Nanobody mutations against a bacterial STAS domain

A cysteine sits among hydrophobic side chains on a mostly helical face of the target, a bacterial STAS domain-containing protein, where a nanobody is modelled to dock. Nothing here is measured: the structures are predictions, and every verdict on binding is computed from their interfaces.

Target: MSQFKFMSYERQGDGLCLRFKNLRPSELEIQDSFQEIKKIIADEKANKVALSLGPNMECMYSVFLGKIISLQRQLNDLGGKLAVCHVSPQVKSIFAACKLDDRFCFTEDFPSALLALNK

Starting nanobody: QVQLVESGGGSVQPGGSLRLSCVVSGYTSIIKWYGWFRQVPGKGLEWVSGIIRSNGKTYYADSVKGRFTISQDNAKNTVYLQMNSLKPEDTAMYYCAAFTYDEETEETNQYWGKGTQVTVSS

A model of the two together, with the target as the first chain:
Amino acid sequence: MSQFKFMSYERQGDGLCLRFKNLRPSELEIQDSFQEIKKIIADEKANKVALSLGPNMECMYSVFLGKIISLQRQLNDLGGKLAVCHVSPQVKSIFAACKLDDRFCFTEDFPSALLALNK
Amino acid sequence: QVQLVESGGGSVQPGGSLRLSCVVSGYTSIIKWYGWFRQVPGKGLEWVSGIIRSNGKTYYADSVKGRFTISQDNAKNTVYLQMNSLKPEDTAMYYCAAFTYDEETEETNQYWGKGTQVTVSS
């Protein structure tokens, strides 16, 4: 069993709460982070995921948006759901600009995300 | 495939104003969002303002809300940041950014200018 380098996580009932250890990841670190997320989801047999983008994610890279889109599709295919929390105005405006904002469940924090995931 | 060139930086006294411009060239039709960011040496990049290209809706960091105004002229492929009531803490290198999204492939890209310096000192 290996320690994850980029992601930390906690099970809360049915939900899996995920955070980035580094809030300023490089583009390569973002790719590696999402490989860890995939493995954590598989290991935990989770399909209800709360992903935190904060609280102080300084800059959103384009590869990051692409990975979040893929994660949501994966979870939906498993019959589950993604909630995204700690989303800055900058990140929200990028989702809106791409007309993706109604496709995602955005909440303020993990407690709110966990409630949304159980609806 | 997208280039951004900032201009309009300079030195002003506290309370002064500056207007930054960002001229965008290249493959501009897939740009969805423009933003301004700033960086103080030794500190991380800080988001300042953003604008949605298609509808002109604007967004601001709390630290600049009410003092800064982002705008765009899509016919000229230019983005502006009007900075009023400048404070010493606004001193930074200011960068323009463009975010692209291809709806068919779901590919995303992000492009940055080289920056323009703003210095606010008494």

Numbering is sequential along each chain, with no antibody scheme, and all mutations are in the binder. Its CDR1 and CDR2 loops meet the target's helix around S93 to C98, while framework residues F37 and W47 rest on target Q90. CDR3 reaches across to target S62, L65 and two arginines, R73 and R103. This design is the first running best.

1. Which is predicted to bind more tightly, K32L+W33H+Y59L+Y101I or the running best? The running best, by far. In CDR1, W33 covers target Q90, S93, I94 and A97, and K32 leans on target A97 and C98. Histidine offers much less surface than tryptophan, and two aromatic rings in the other loops go too. The variant cannot be placed reliably, so these explanations are only inferences.

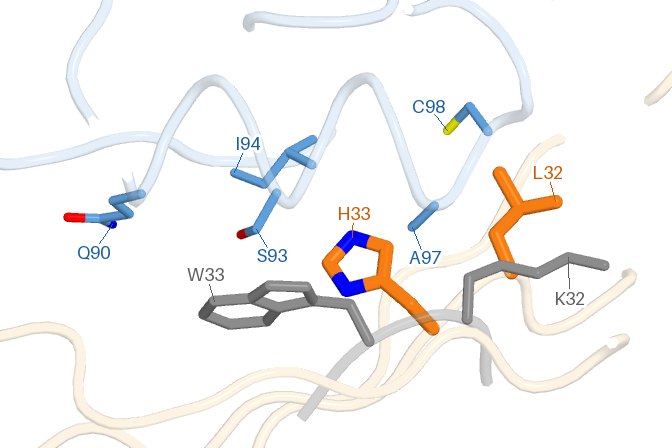
W33H and K32L near target S93, I94, A97 and C98, with old side chains gray, new ones orange and target residues blue. Dashes in these pictures mark polar contacts in a single prediction; the text counts only contacts that most of the models share.

2. Would W33F+Y59M+Y101T+E106T hurt the predicted grip? Yes, severely, and no dependable complex emerges. Phenylalanine cannot make the hydrogen bond that W33 has with target S93. Uncharged threonine cannot replace the salt bridges from E106, in CDR3, to target R73 and R103. Either loss may contribute.

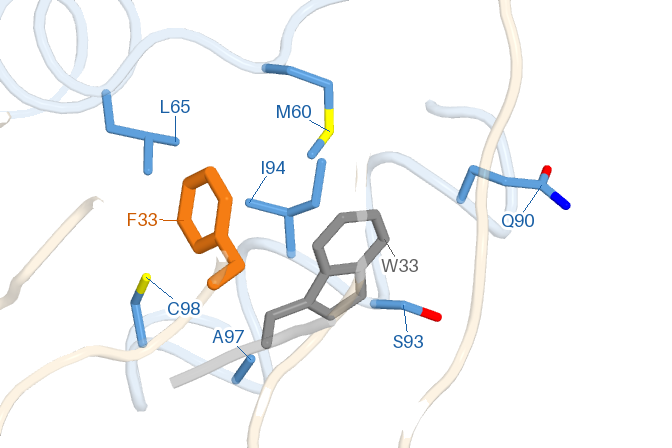
W33F beside target Q90, S93, I94 and A97.

3. What does K32E+F99Q+T108E+N109D do to computed affinity? It falls sharply, and the docking becomes uncertain. In CDR3, F99 lies against target S62, L65 and I94, while T108 hydrogen-bonds to target S62. A polar amide and a carboxylate probably suit this largely greasy patch poorly.

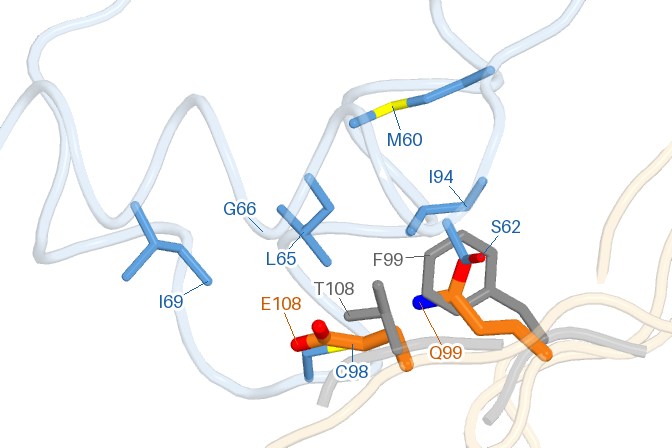
T108E and F99Q near target S62, L65 and I94, overlaid on the earlier design's pose.

4. Is W33F+Y59T+F99Q+N109S or the running best the tighter modelled binder? The running best, by a wide margin. W33 and F99 both touch target I94, so shrinking one and making the other polar may strip that hydrophobic side chain of its cover. With no trustworthy placement, the new contacts are unknown.

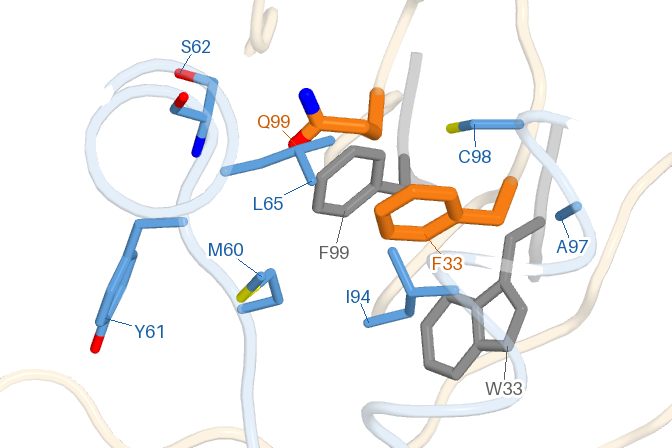
F99Q and W33F around target L65, I94 and A97.

5. Should I52F+Y59L+F99L+Y101I be expected to weaken binding? Yes, greatly, with no settled binding mode. In CDR2, I52 sits against target A96 and A97, where a ring may be too bulky. Three existing rings also become branched chains, including Y101 over target C98 and L100. Hydrophobicity alone seems insufficient.

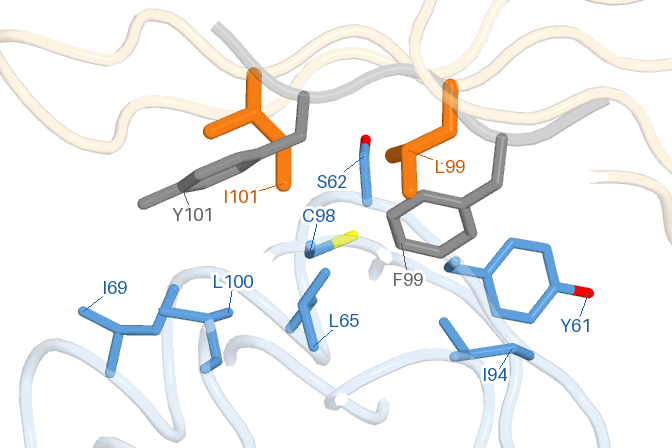
F99L and Y101I near target L65, I94, C98 and L100.

6. How does W33Y+I52A+E106D+Q110F affect predicted affinity? It rises, and this variant becomes the running best. Y33 keeps the hydrogen bond to target S93 and the contacts with I94 and A97, while the small A52 touches only target A97. The shorter D106 pairs with target R73 and meets I69, though the bridge to R103 goes. In CDR3, F110 trades glutamine's hydrogen bond to the target's S62 backbone for contact with target M60, Y61, S62 and I94. That added hydrophobic cover plausibly helps, but the four mutations cannot be judged separately.

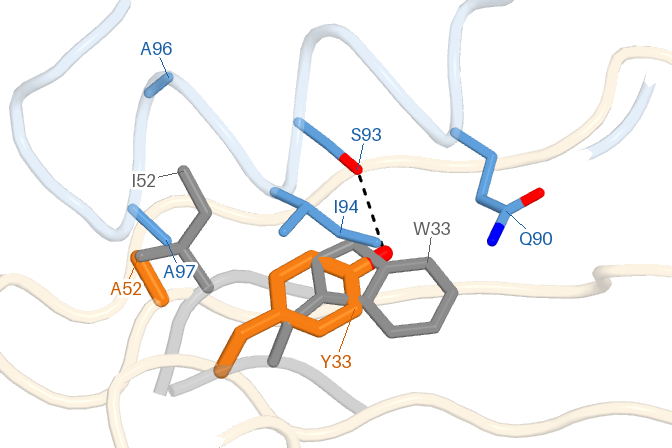
W33Y and I52A facing target S93, I94, A96 and A97.

7. Which holds the target better in the model, Y59I+F99Y+D106Y+N109Y or the running best? The running best, by a long way. Y106 still reaches target I69 and R73, but a hydrogen bond replaces the salt bridge, a likely cost. I59 gains target P89, Y99 loses target S62, and Y109 hardly engages. Binder F37 and F110 also let go of target M60.

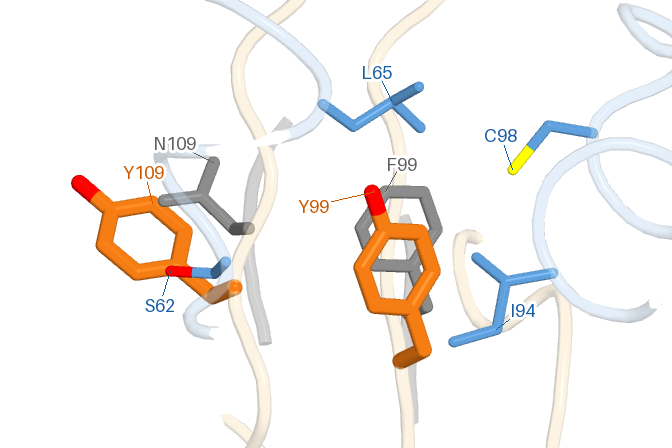
F99Y and N109Y near target S62, L65, I94 and C98.

8. Would Y33R+A52N+Y101I+D106G loosen the modelled grip? Yes, drastically, leaving no credible docking. Arginine puts a charge where the Y33 ring covers target I94 and A97, and asparagine brings a polar group beside the same alanine. Glycine removes the acid facing target R73. All are plausible liabilities.

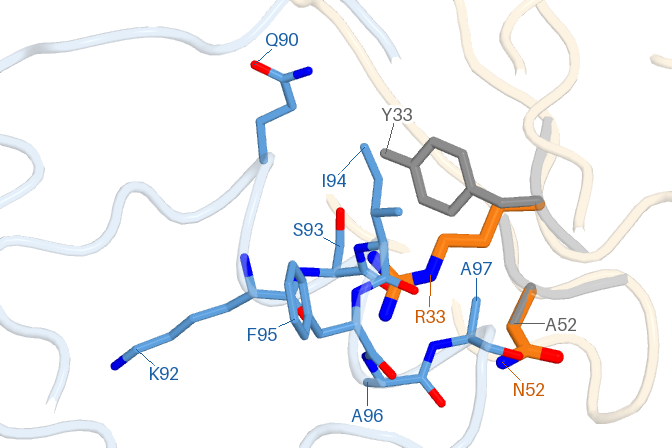
Y33R and A52N near target S93, I94 and A97, overlaid on the earlier design's pose.

9. What happens to predicted affinity with Y59V+F99L+T108Q+N109M? It drops steeply, and the binder's position is unresolved. Valine may be too short to reach target S93 as Y59 does from CDR2, and glutamine may disturb the hydrogen bonds between T108 and target S62. Leucine keeps position 99 hydrophobic, and its own effect is unclear.

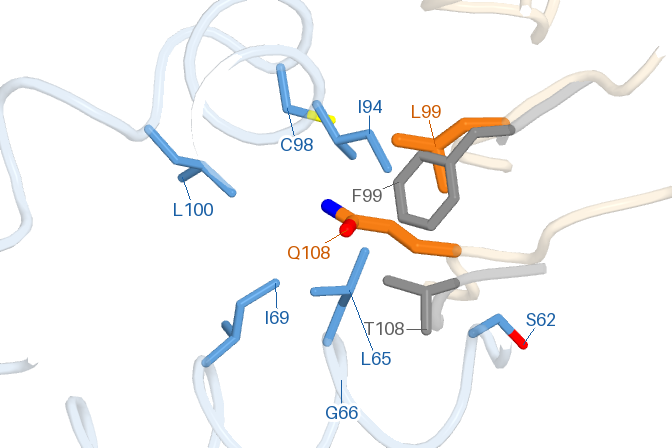
T108Q and F99L near target S62, L65 and I94, overlaid on the earlier design's pose.

10. Does the prediction favor Y59D+F99E+Y101W+F110H or the running best? The running best, strongly. F99 and F110 both lie against target I94, and glutamate and histidine make that nonpolar cluster much more polar. Burying an unpaired charge is usually costly, though the model gives no firm arrangement to check this against.

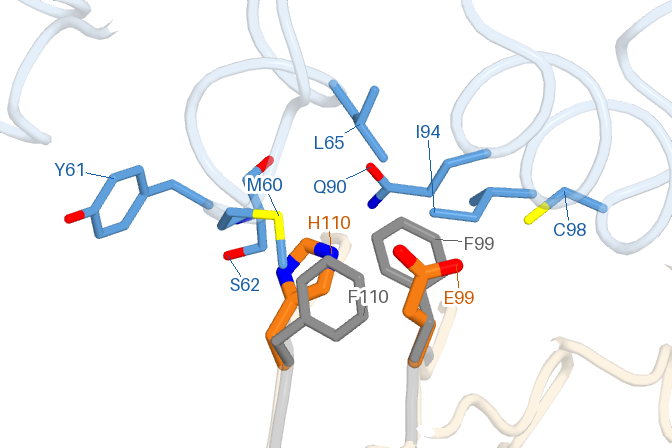
F110H and F99E near target M60, L65 and I94, overlaid on the earlier design's pose.

11. Is K32R+Y33H+A52G+Y101F likely to harm computed binding? Yes, badly, and the nanobody shifts position. H33 leaves target S93, I94 and A97 to hydrogen-bond with target E27, which G52 only grazes. R32 and F101 make no lasting contact, so neither holds target C98 as before. Even conservative-looking swaps can, together, dislodge the modelled interface.

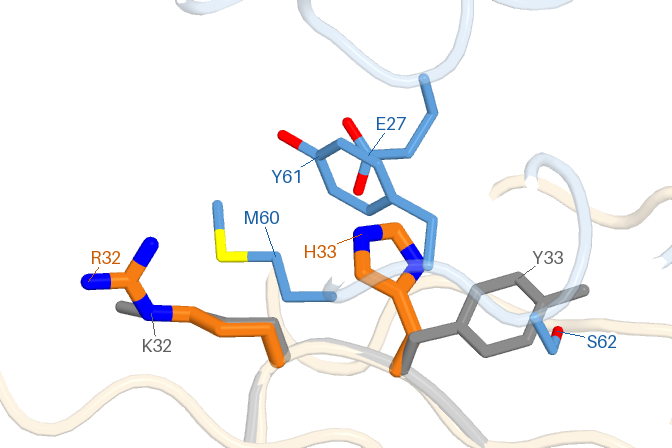
Y33H and K32R with target E27, M60, Y61 and S62, the old binder overlaid on the new pose.

12. How does computed affinity respond to F99S+Y101W+T108M+N109H? It declines heavily. W101 retains tyrosine's contacts with target I69, C98 and L100, and M108 gains target L65 and I94 while keeping one hydrogen bond to S62. But S99 scarcely reaches target I94, where phenylalanine also spans S62, L65 and C98, and binder F110 loses target M60. A poorly filled hydrophobic patch is a reasonable suspect.

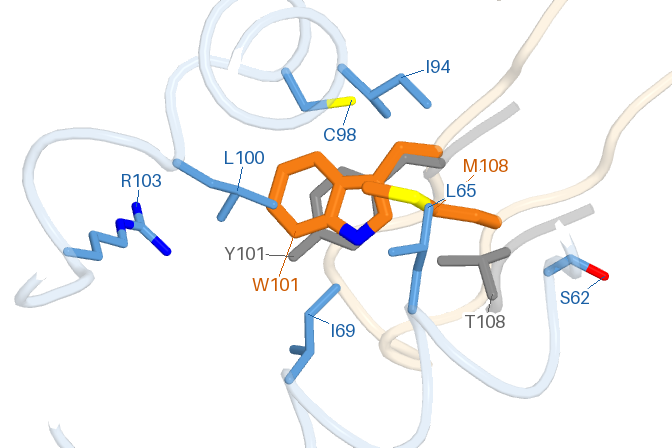
T108M and Y101W near target S62, L65, I69, C98 and L100.

13. Which should bind more tightly in the model, K32R+Y33F+Y59D+T108V or the running best? The running best, by far, as the variant finds no convincing fit. Y33F removes the hydroxyl that can bond to target S93, and Y59D takes away the other ring touching that serine. Valine mimics the shape of T108 but lacks its hydroxyl. The blame cannot be divided.

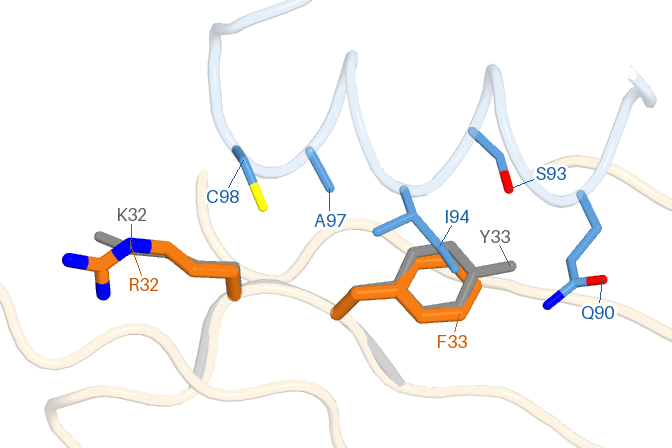
Y33F and K32R near target S93, A97 and C98, overlaid on the earlier design's pose.

14. Would K32F+A52V+Y101H+T108Q reduce the predicted hold? Yes, markedly, and the complex becomes doubtful. Both binder contacts K32 and Y101 touch target C98, so two sides of the cysteine change at once. Histidine is smaller and more polar than tyrosine, perhaps a poor match for target I69 and L100, while valine adds bulk against target A97.

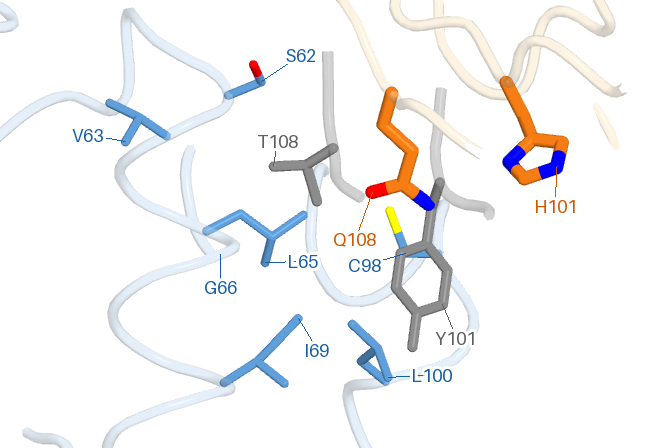
T108Q and Y101H near target S62, I69, C98 and L100.

15. What is the predicted effect of F99L+D102Y+T108I+N109K on affinity? It increases, making this variant the running best. I108 gives up threonine's hydrogen bonds to target S62 and settles against target L65 and I69, while the backbone of binder F110 now bonds to that serine. L99 touches only target I94, Y102 has no stable contact, and K109 merely brushes target S62. Isoleucine may take over some of the cover phenylalanine provided, which could explain why F99L is tolerated here but appears in losing variants 5 and 9.

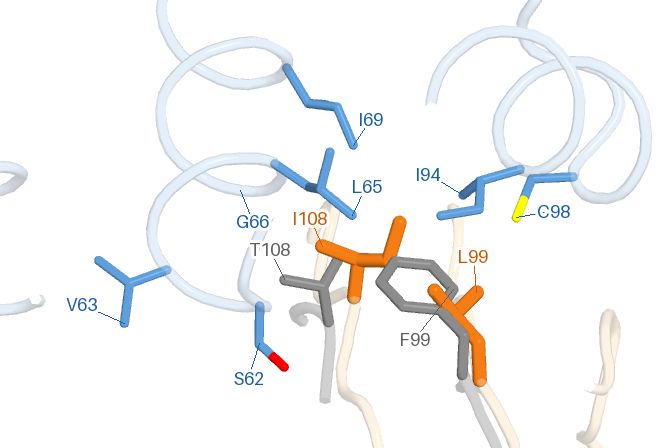
T108I and F99L near target S62, L65, I69 and I94.

16. Is Y33D+L99F+Y101F+I108M or the running best predicted to bind better? The running best, by a large margin, and the variant docks differently. D33 moves from target S93 to bond with S62 and V63. F99 lands on target C59, M60 and Y61, and M108 leaves target L65 and I69 for a patch including E58 and Q90. F101 only skims target E58, whereas Y101 covers target C98 and L100 and hydrogen-bonds to R103. The new contacts apparently fail to compensate.

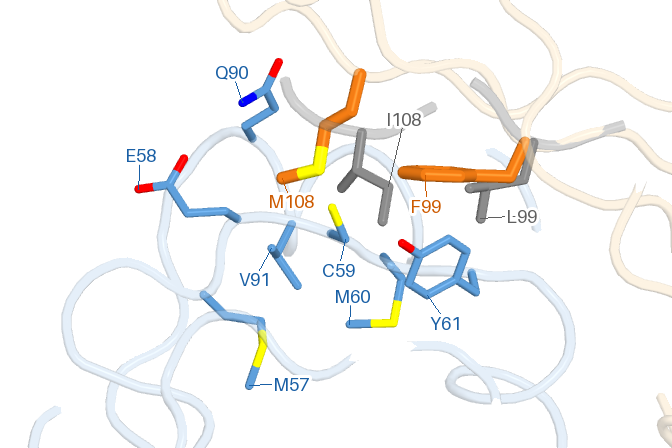
I108M and L99F near target E58, C59, M60 and Q90, the old binder overlaid on the new pose.

17. Would Y33H+Y59W+Y101F+D106R damage the modelled grip? Yes, profoundly, with no reliable placement. In the running best, D106 forms salt bridges with both target R73 and R103, so arginine would probably be repelled. Y101F also removes the hydroxyl available to target R103, and histidine shrinks the ring over target I94.

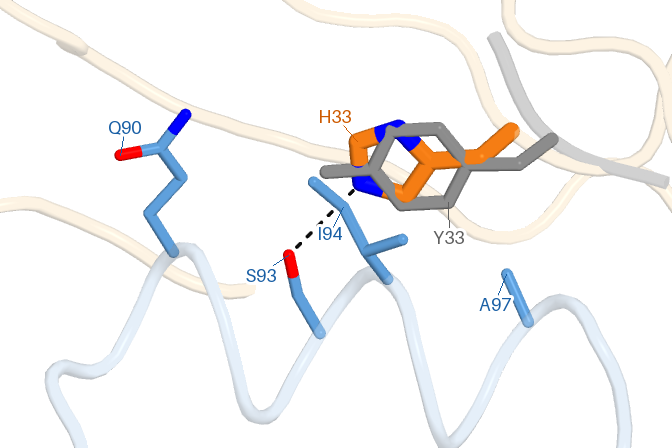
Y33H beside target Q90, S93, I94 and A97.

18. How does predicted affinity change with Y59K+L99Q+Y101F+D106G? It falls a long way, and the binding mode is left undefined. Losing the D106 carboxylate and the Y101 hydroxyl would deprive target R103 of both partners, and glutamine sets a polar group against target I94. Either could account for the decline.

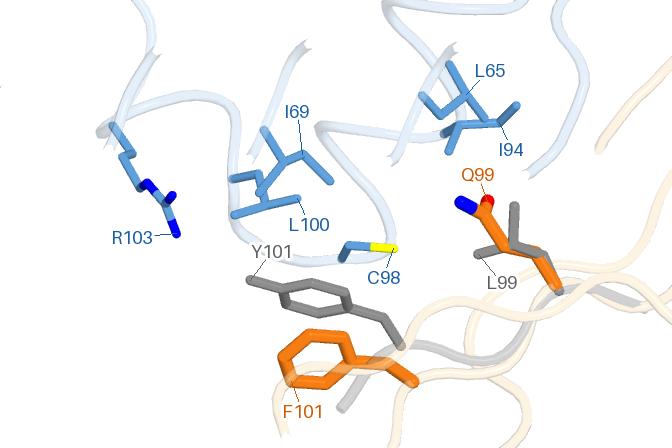
L99Q and Y101F near target I94, C98, L100 and R103, overlaid on the earlier design's pose.

The overall best is variant 15, which carries W33Y+I52A+F99L+D102Y+E106D+T108I+N109K+Q110F. It is predicted to bind far better than the starting nanobody, with a confidently modelled interface.

Final nanobody: QVQLVESGGGSVQPGGSLRLSCVVSGYTSIIKYYGWFRQVPGKGLEWVSGIARSNGKTYYADSVKGRFTISQDNAKNTVYLQMNSLKPEDTAMYYCAALTYYEETDEIKFYWGKGTQVTVSS

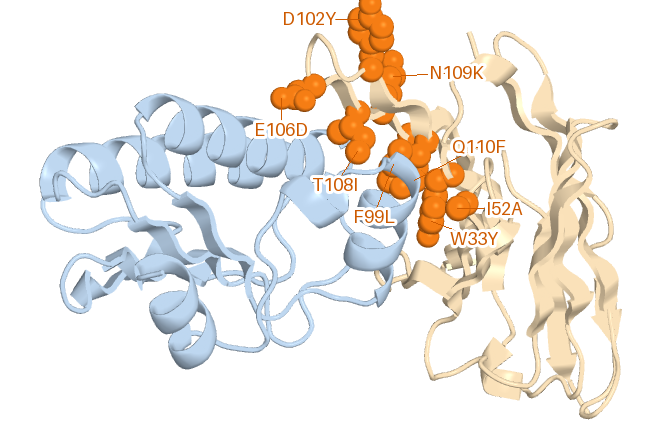
The whole final complex, with the target pale blue, the binder pale orange and side chains that differ from the start as orange spheres.

What does this target want from a binder? The predictions favor hydrophobic cover with a few well-placed polar partners, although no mutation is tested alone. Binder position 33 suits a large aromatic that can hydrogen-bond to target S93 while covering I94 and A97, with a small alanine nearby at binder position 52. Nonpolar L99, I108 and F110 together cover target L65, I69 and I94. Binder Y101 spans target C98 and L100, and an acid at binder position 106 pairs with the target's arginines. Binder K32, F37, W47 and Y59 complete the rim, while positions 102 and 109 show little direct role.

The predictions disfavor polar residues at binder position 99, loss of the negative charge at 106, and phenylalanine, histidine or charged residues at 33. Every variant that replaces binder K32, Y59 or Y101 also fares far worse, so these are best kept, even though the accompanying mutations may share the blame.